Researcher: The target is bacterial ribonuclease H: MSANLPHVVIYTDGACDPNPGPGGWAALLHYQGHERILTGSESSTTNNRMELTAAIQALQSLERPYRVDLYTDSAYLQKGITEWLPRWRARQWKRRGGSLANIELWQALDIAAQQHQVSWHWLRGHAGNRYNQRVDQLARQALMGRAPNEGCVPTDRPVGQRAAAEEVRNN

The starting design is a 63-residue minibinder: MKRDLKSNTITDLKTGKEKVLAYEIDLDTGIIYAKFYINGILKDIKTFYSEEIFEKYKKRVLQ

Modelled complex:
């Protein structure tokens, strides 16, 4: 099964400010000289949920099984992957139905990771890893793109200008 | 906060192609309103009444 899997290197990060509140996430994928950036935002979330979402979305974006080296500085992911998930798997998730926060995202991550051969690499924050710094910036940029404006996708279109939407950053 | 505003962006750095799915979930009804963009140009507007159908659409367009 694992002998001929293609290899991908993934960096993920999430951000939420205020926490709880608007959040963003990012993943950077390196495969055979190709680089792909995935980002997303949510108007009402938490930092921990964004860290989970980044990993889930990155793994789900792979169209076939991969040998994955996944890098993150998330202490929350580290604790869940190394401590909590093994216990829940041993209990077959049936025991209490998931009293842990974000159980639905943990279940989604577990399923997504099972599609691949994932090796997790836990980075220290401030360790100077260039790709981790880049995904941190991308996650914060995604958060800023979802900054709480009026908080709706209005049916009222602004008077006809992409310039109005693009001019959110006007000077 | 009765509405969740979400977006997903994929950027291929080799081609520079950018796909954006911006969507809103009405938390009272579960209805999902979505707009899809390629390179900043609106390509599709859809409404979904099923999360399962939306997730298949999302996976397909962000491929």
């Amino acid at each position: 099964m694992s002998a001929n899997l293609p290899h991908v290197v993934i960096y993920t990060d999430g951000a939420c400010d205020p926490n709880p509140g608007p959040g963003g996430w990012a993943a950077l994928l390196h495969y055979q000289g190709h680089e792909r950036i995935l980002t997303g935002s949510e108007s009402s979330t938490t930092n921990n949920r964004m860290e989970l979402t980044a990993a889930i979305q990155a793994l789900q974006s792979l169209e076939r099984p991969y040998r994955v080296d996944l890098y993150t500085d998330s202490a929350y992911l580290q604790k869940g992957i190394t401590e909590w998930l093994p216990r829940w798997r041993a209990r077959q998730w049936k025991r209490r139905g998931g009293s842990l926060a974000n159980i639905e995202l943990w279940q989604a991550l577990d399923i997504a990771a099972q599609q691949h051969q994932v090796s997790w690499h836990w980075l220290r924050g401030h360790a100077g890893n260039r790709y981790n710094q880049r995904v941190d910036q991308l996650a914060r940029q995604a958060l800023m793109g979802r900054a709480p404006n009026e908080g709706c996708v209005p049916t009222d279109r602004p008077v006809g200008q992409r310039a109005a939407a693009e001019e959110v950053r006007n000077n | 906060m009765k509405r969740d505003l979400k977006s997903n962006t994929i950027t291929d750095l080799k081609t520079g192609k950018e796909k954006v799915l911006a969507y809103e979930i009405d938390l009272d009804t579960g209805i999902i309103y979505a707009k899809f963009y390629i390179n900043g140009i609106l390509k599709d507007i859809k409404t979904f009444y099923s999360e399962e159908i939306f997730e298949k659409y999302k996976k397909r367009v962000l491929q």

How does it sit?

Modeller: All structures and outcomes here are computed predictions, untested by experiment. The binder's first strand and the following loop pair with a target strand, making backbone hydrogen bonds to target S43, S41, T39, I37 and E35. Binder K6 forms a salt bridge with target E42, and binder N8 hydrogen-bonds to target Q57.

Researcher: What does D28K do, at a loop position with no stable target contact?

Modeller: Predicted binding is about the same. Lysine finds no partner either, which probably makes the charge reversal harmless.

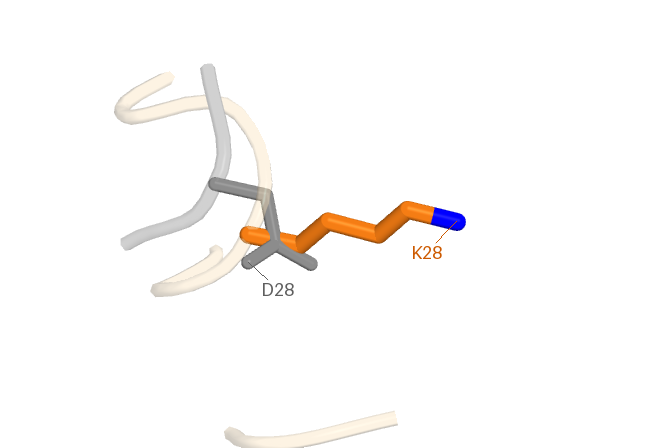
D28K is shown with the old side chain gray and the new orange; target residues, blue in close-ups, are too distant to appear. Here and below, any dashes link polar atoms that lie close in one sampled model; the text follows the consensus of the predictions, so the two can differ.

Researcher: And R3V? That first-strand arginine only grazes target S43.

Modeller: The modelled interaction gets far weaker. The mutant has no reliable placement on the target, which losing so faint a contact doesn't explain.

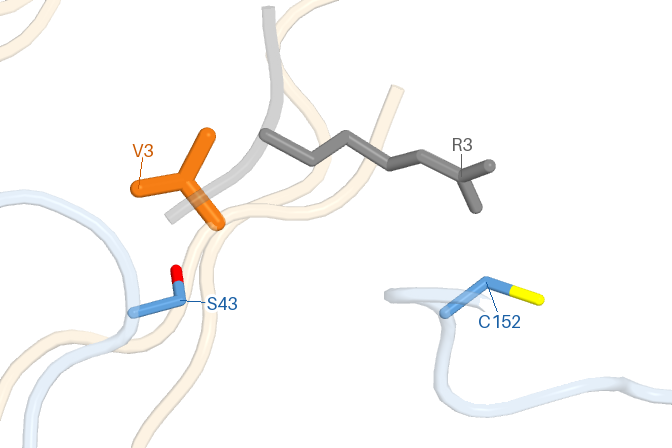
R3V is overlaid on the earlier pose, beside target S43 and C152.

Researcher: M1T changes the first residue, which has no lasting hold on the target.

Modeller: It is predicted to strengthen binding, and this mutant becomes the incumbent, the design to build on and beat. Threonine makes no stable contact either, so the cause is unclear.

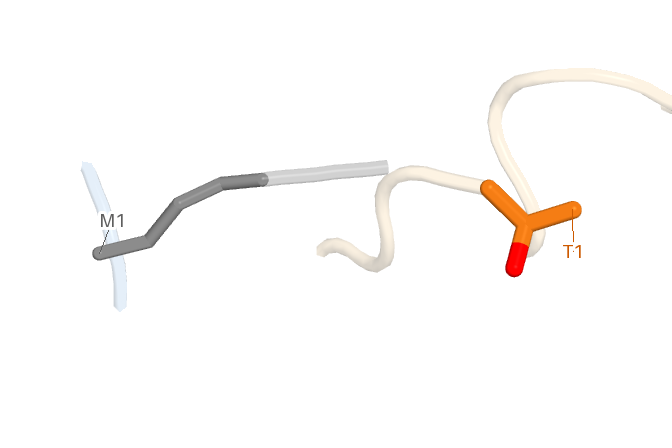
M1T is shown with the old binder overlaid on the new pose.

Researcher: What about A22G, where the second strand brushes target V153 and P154?

Modeller: Modelled binding hardly moves. The pose shifts and glycine just grazes target V153, suggesting the methyl group contributes little.

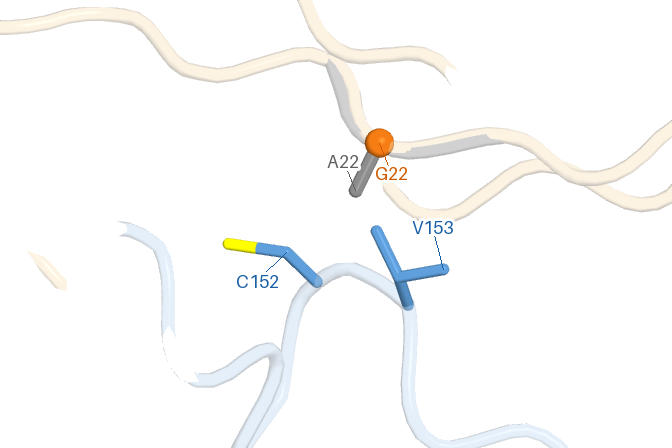
A22G appears near target C152 and V153, with the old binder overlaid on the new pose.

Researcher: D4Q replaces a first-strand aspartate lightly touching target S43 and S44.

Modeller: The modelled interaction gets much stronger, making M1T/D4Q the incumbent. The binder repositions, and glutamine hydrogen-bonds to the backbone of target S44. Its longer, neutral side chain can donate hydrogen bonds, and removing a negative charge near target E42 may also help.

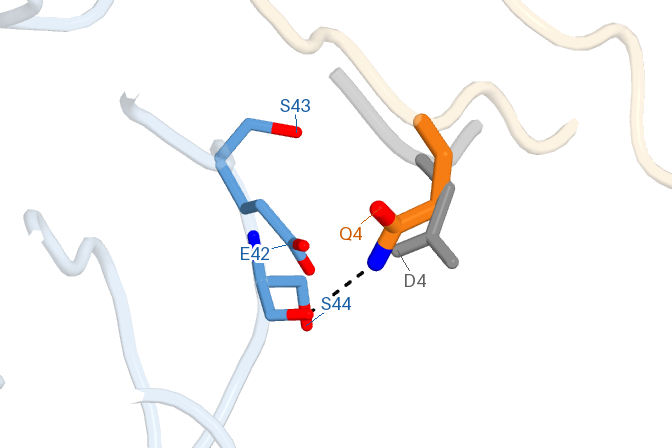
D4Q is shown with target E42, S43 and S44.

Researcher: Take Y33M/K35M/I41E, in the third and fourth strands. Only binder K35 has even marginal contacts, with target P154 and D156.

Modeller: Together they are predicted to weaken binding. None of the new residues engages the target steadily, and in the altered pose binder L5 stops resting against target S43. No single substitution can be blamed.

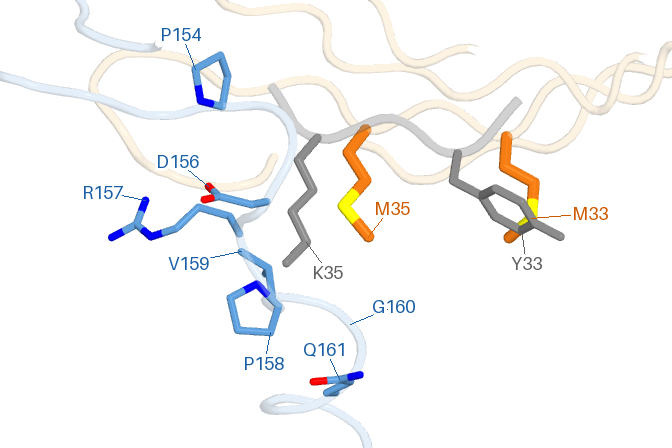
K35M and Y33M appear with target P154 and D156 through Q161.

Researcher: And L13F? This loop leucine lies against target E35 and I37, sharing a backbone bond with the former.

Modeller: Predicted binding weakens. Phenylalanine keeps both interactions with target E35 but loses I37 as the pose moves. A flat ring may fit here less well than leucine.

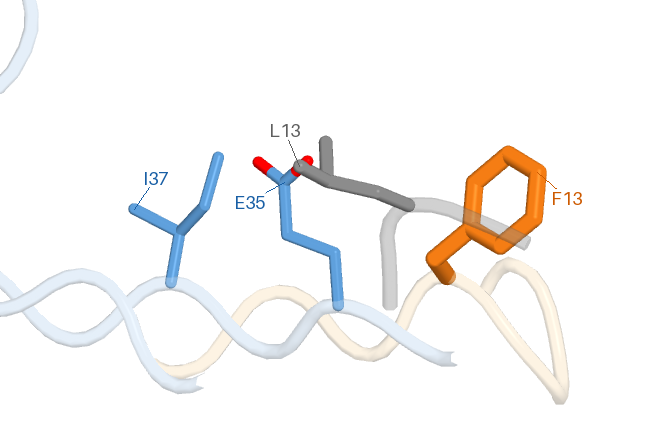
L13F is shown beside target E35 and I37.

Researcher: R3A removes the arginine that skims target S43. What happens?

Modeller: The modelled interaction is essentially unchanged. Alanine still skims that serine, which gains a hydrogen bond with binder Q4 in a shifted pose. Arginine thus seems dispensable; valine's result may reflect its branched shape or the earlier sequence it sits in.

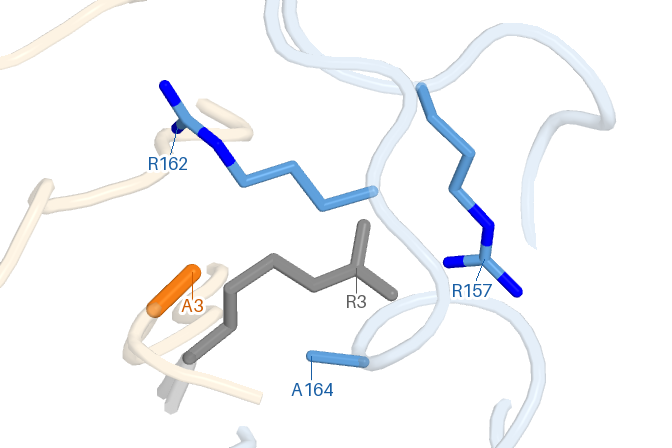
R3A appears with target R157, R162 and A164.

Researcher: Does Y33F matter, at a third-strand tyrosine with no steady target partner?

Modeller: Predicted binding stays level. The pose moves, but phenylalanine is equally unengaged, so the hydroxyl looks unnecessary.

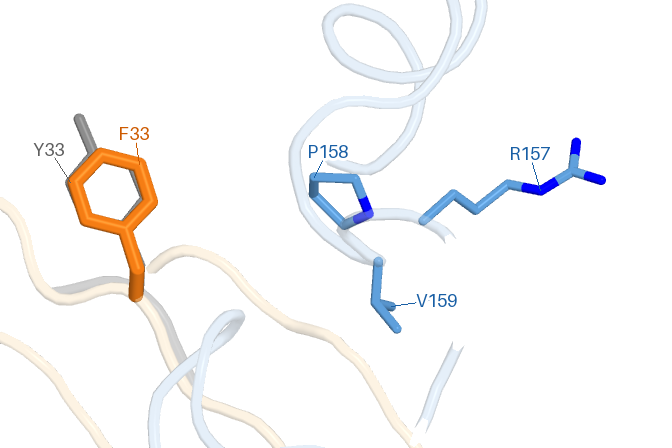
Y33F is shown with target R157, P158 and V159.

Researcher: L13K puts a charge where leucine meets target E35 and I37.

Modeller: The modelled interaction gets weaker. Those contacts survive a change of pose, but lysine lies near target R134, and repulsion between the positive charges is a likely cause.

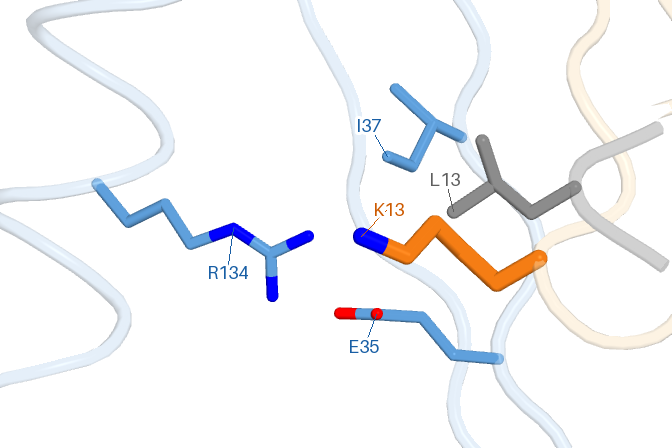
L13K appears beside target E35, I37 and R134.

Researcher: What of G40S, at a loop glycine with no persistent target contact?

Modeller: It makes little difference to predicted binding. The binder shifts, yet serine gains no partner, which may be why.

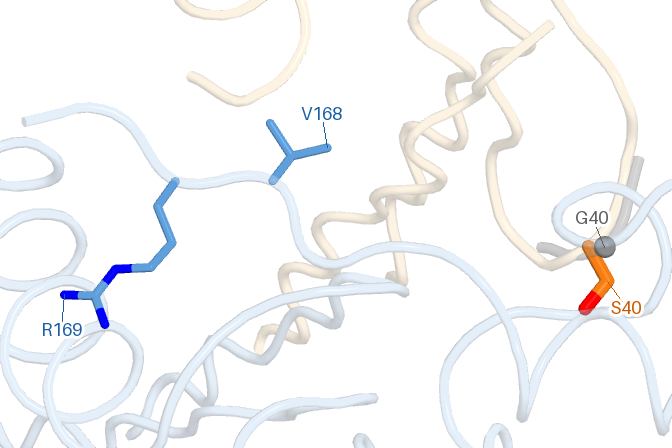
G40S is shown with target V168 and R169.

Researcher: And I41E alone? That fourth-strand isoleucine doesn't hold the target either.

Modeller: Modelled binding is comparable. Glutamate stays unengaged as the pose adjusts. The Y33M/K35M/I41E penalty therefore probably involves the other substitutions or the combination.

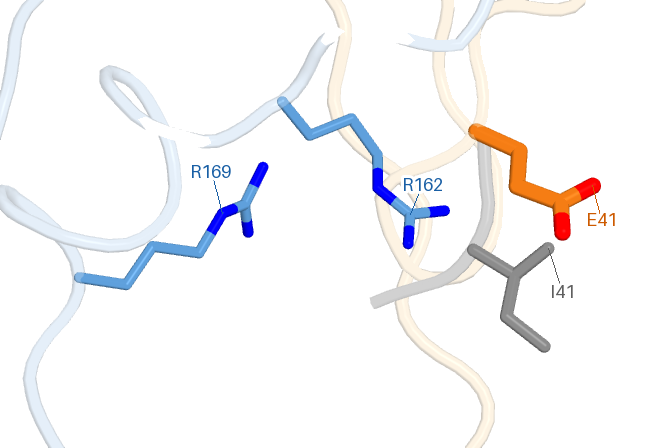
I41E appears with target R162 and R169.

Researcher: L5S shrinks a first-strand leucine that nestles against target S43, C152 and V153 and hydrogen-bonds through its backbone to that serine.

Modeller: Predicted binding holds steady. The pose changes and the packing disappears, but both hydrogen bonds remain, suggesting the backbone matters most here.

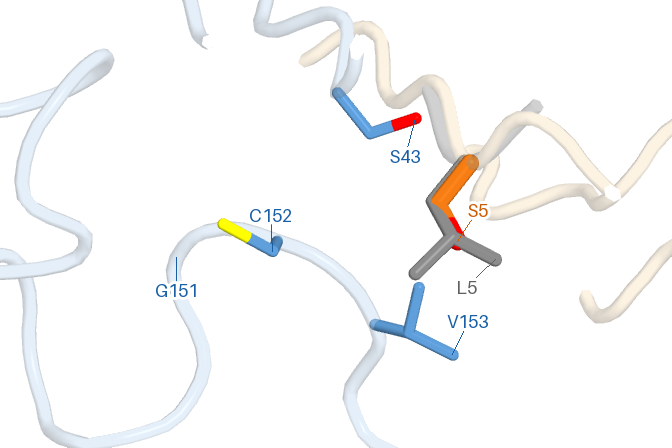
L5S is shown with target S43, G151, C152 and V153.

Researcher: Consider T9L/I10M/K58D. Binder T9 pairs with target T39, I10 leans on target R36 and L38, and K58, in the helix, grazes target Q57.

Modeller: This mutant is predicted to bind far more weakly. Leucine keeps the pairing and adds packing against target T39, methionine retains isoleucine's contacts, and aspartate has none that last. The binder shifts, and its N8 loses the bond to target Q57. That may contribute, though the substitutions' effects can't be separated.

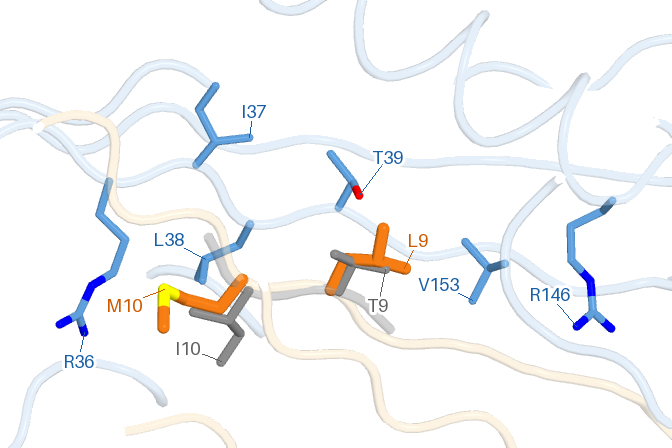
T9L and I10M appear with target R36 through T39, R146 and V153.

Researcher: How about Q4E/K6I/L13F? Binder Q4 bonds to target S44, K6 bridges to target E42, and L13 contacts target E35 and I37.

Modeller: Predicted binding drops sharply. Glutamate loses glutamine's bond and sits near target E42, while isoleucine touches that residue without a salt bridge. Phenylalanine keeps leucine's contacts this time. The new pose also costs binder L5 its packing with target S43, and binder S7 and N8 their side-chain bonds. Trading attraction for repulsion plausibly adds to the penalty L13F carries alone.

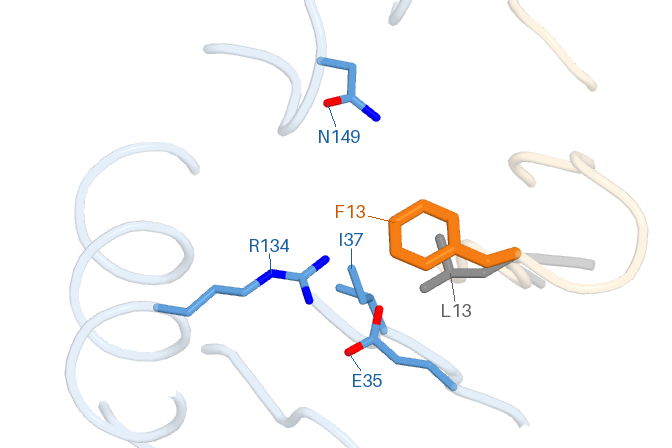
L13F is shown with target E35, I37, R134 and N149.

Researcher: And N8S/L13W/Q63V? Binder N8 bonds to target Q57, L13 rests on target E35 and I37, and terminal Q63 brushes target R36 and E63.

Modeller: The modelled interaction becomes much weaker. In a shifted pose, serine only grazes target W25, T39 and G40, and valine only target E63. Tryptophan lies against target H34 and E35 but loses the backbone bond. Serine may be too short and tryptophan too bulky, though neither is tested alone.

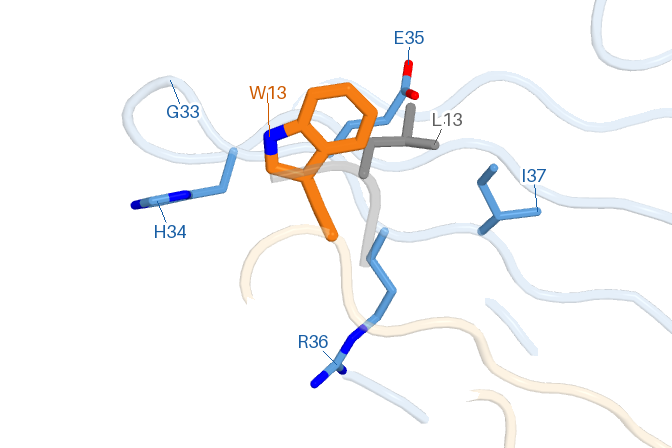
L13W appears with target G33 through I37.

Researcher: Q4V/L5T/S7T alters first-strand residues bonded to target S44, S43 and S41, respectively.

Modeller: There is no clear change in predicted binding. The pose shifts, losing glutamine's bond and leucine's packing, while binder T7 adds a bond to the backbone of target S41. Gains and losses may cancel, helped by the preference of valine and threonine for strands.

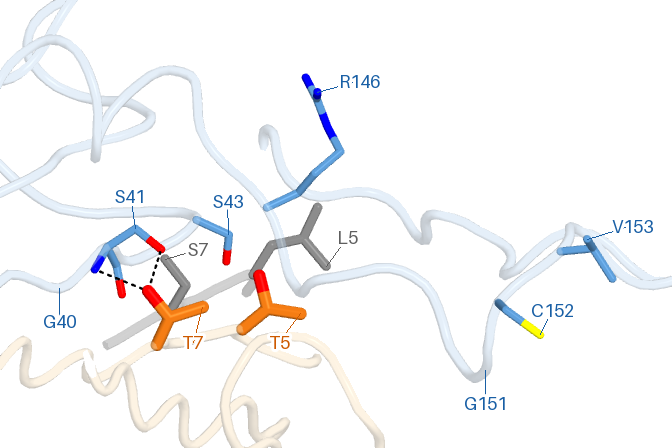
S7T and L5T are shown with target residues including S41, S43 and V153.

Researcher: What does T11M do, where the first strand pairs with target I37?

Modeller: Modelled binding stays similar. The pairing survives a shift in pose, presumably because it needs only backbone atoms.

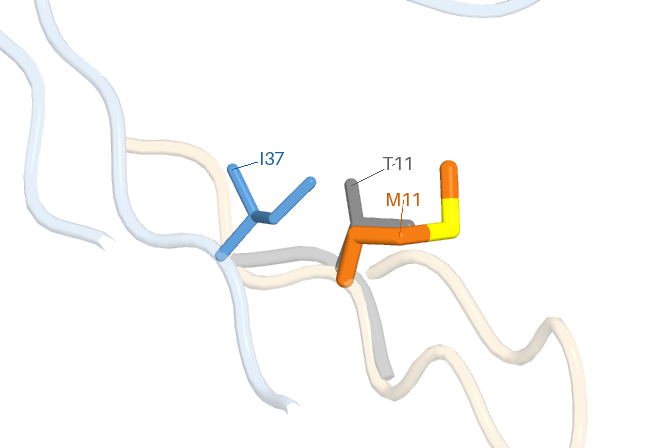
T11M appears beside target I37.

Researcher: And L5I/T11I/I45K? Binder L5 pairs with target S43 and touches target C152 and V153, T11 pairs with target I37, and fourth-strand I45 has no regular target contact.

Modeller: The combination is predicted to strengthen binding and replaces M1T/D4Q as the incumbent. The pose shifts, with the backbone bonds intact, position 5's packing lost and lysine unengaged, so these contacts don't explain the gain. The beta-branched isoleucines might stabilize the pairing strand, but no substitution earns individual credit.

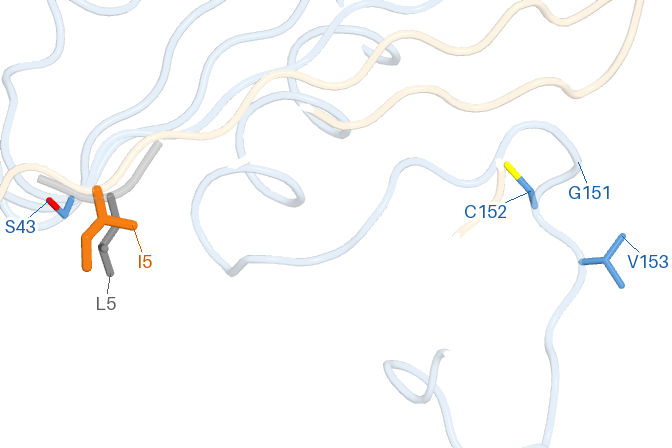
L5I is shown with target S43, G151, C152 and V153.

Researcher: Which design ranks best overall?

Modeller: M1T/D4Q/L5I/T11I/I45K, which has a confidently modelled interface and is predicted to bind far more strongly than the start: TKRQIKSNTIIDLKTGKEKVLAYEIDLDTGIIYAKFYINGILKDKKTFYSEEIFEKYKKRVLQ

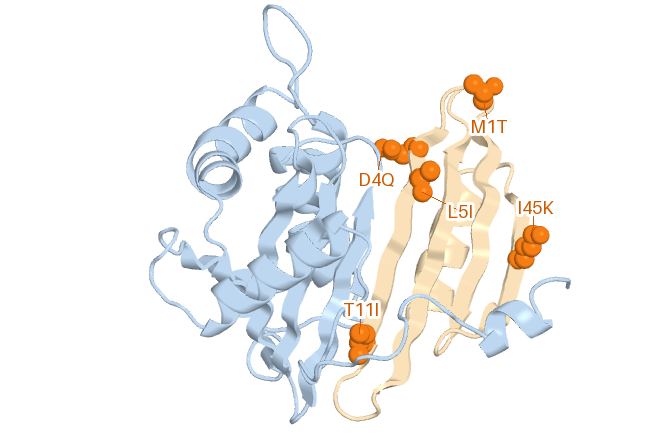
The final complex shows the target pale blue and the binder pale orange, with side chains that differ from the start as orange spheres.

Researcher: What does this target want from a binder?

Modeller: The predictions favor a strand paired along target E35 to S43 through the backbones of binder positions 5, 7, 9, 11 and 13. Positions 5 and 11 accept several side chains, with isoleucine at both in the best design, and position 7 suits serine or threonine for bonding to target S41.

They also favor neutral glutamine at 4, reaching target S44, and leucine at 13, against target E35 and I37. Lysine at 6 for target E42, asparagine at 8 for target Q57 and isoleucine at 10 against target L38 look worth keeping, although that evidence comes from combined substitutions.

They disfavor acidic residues at 4, near target E42; lysine at 13, near target R134; aromatic rings at 13; and, at least in the starting sequence, valine at 3.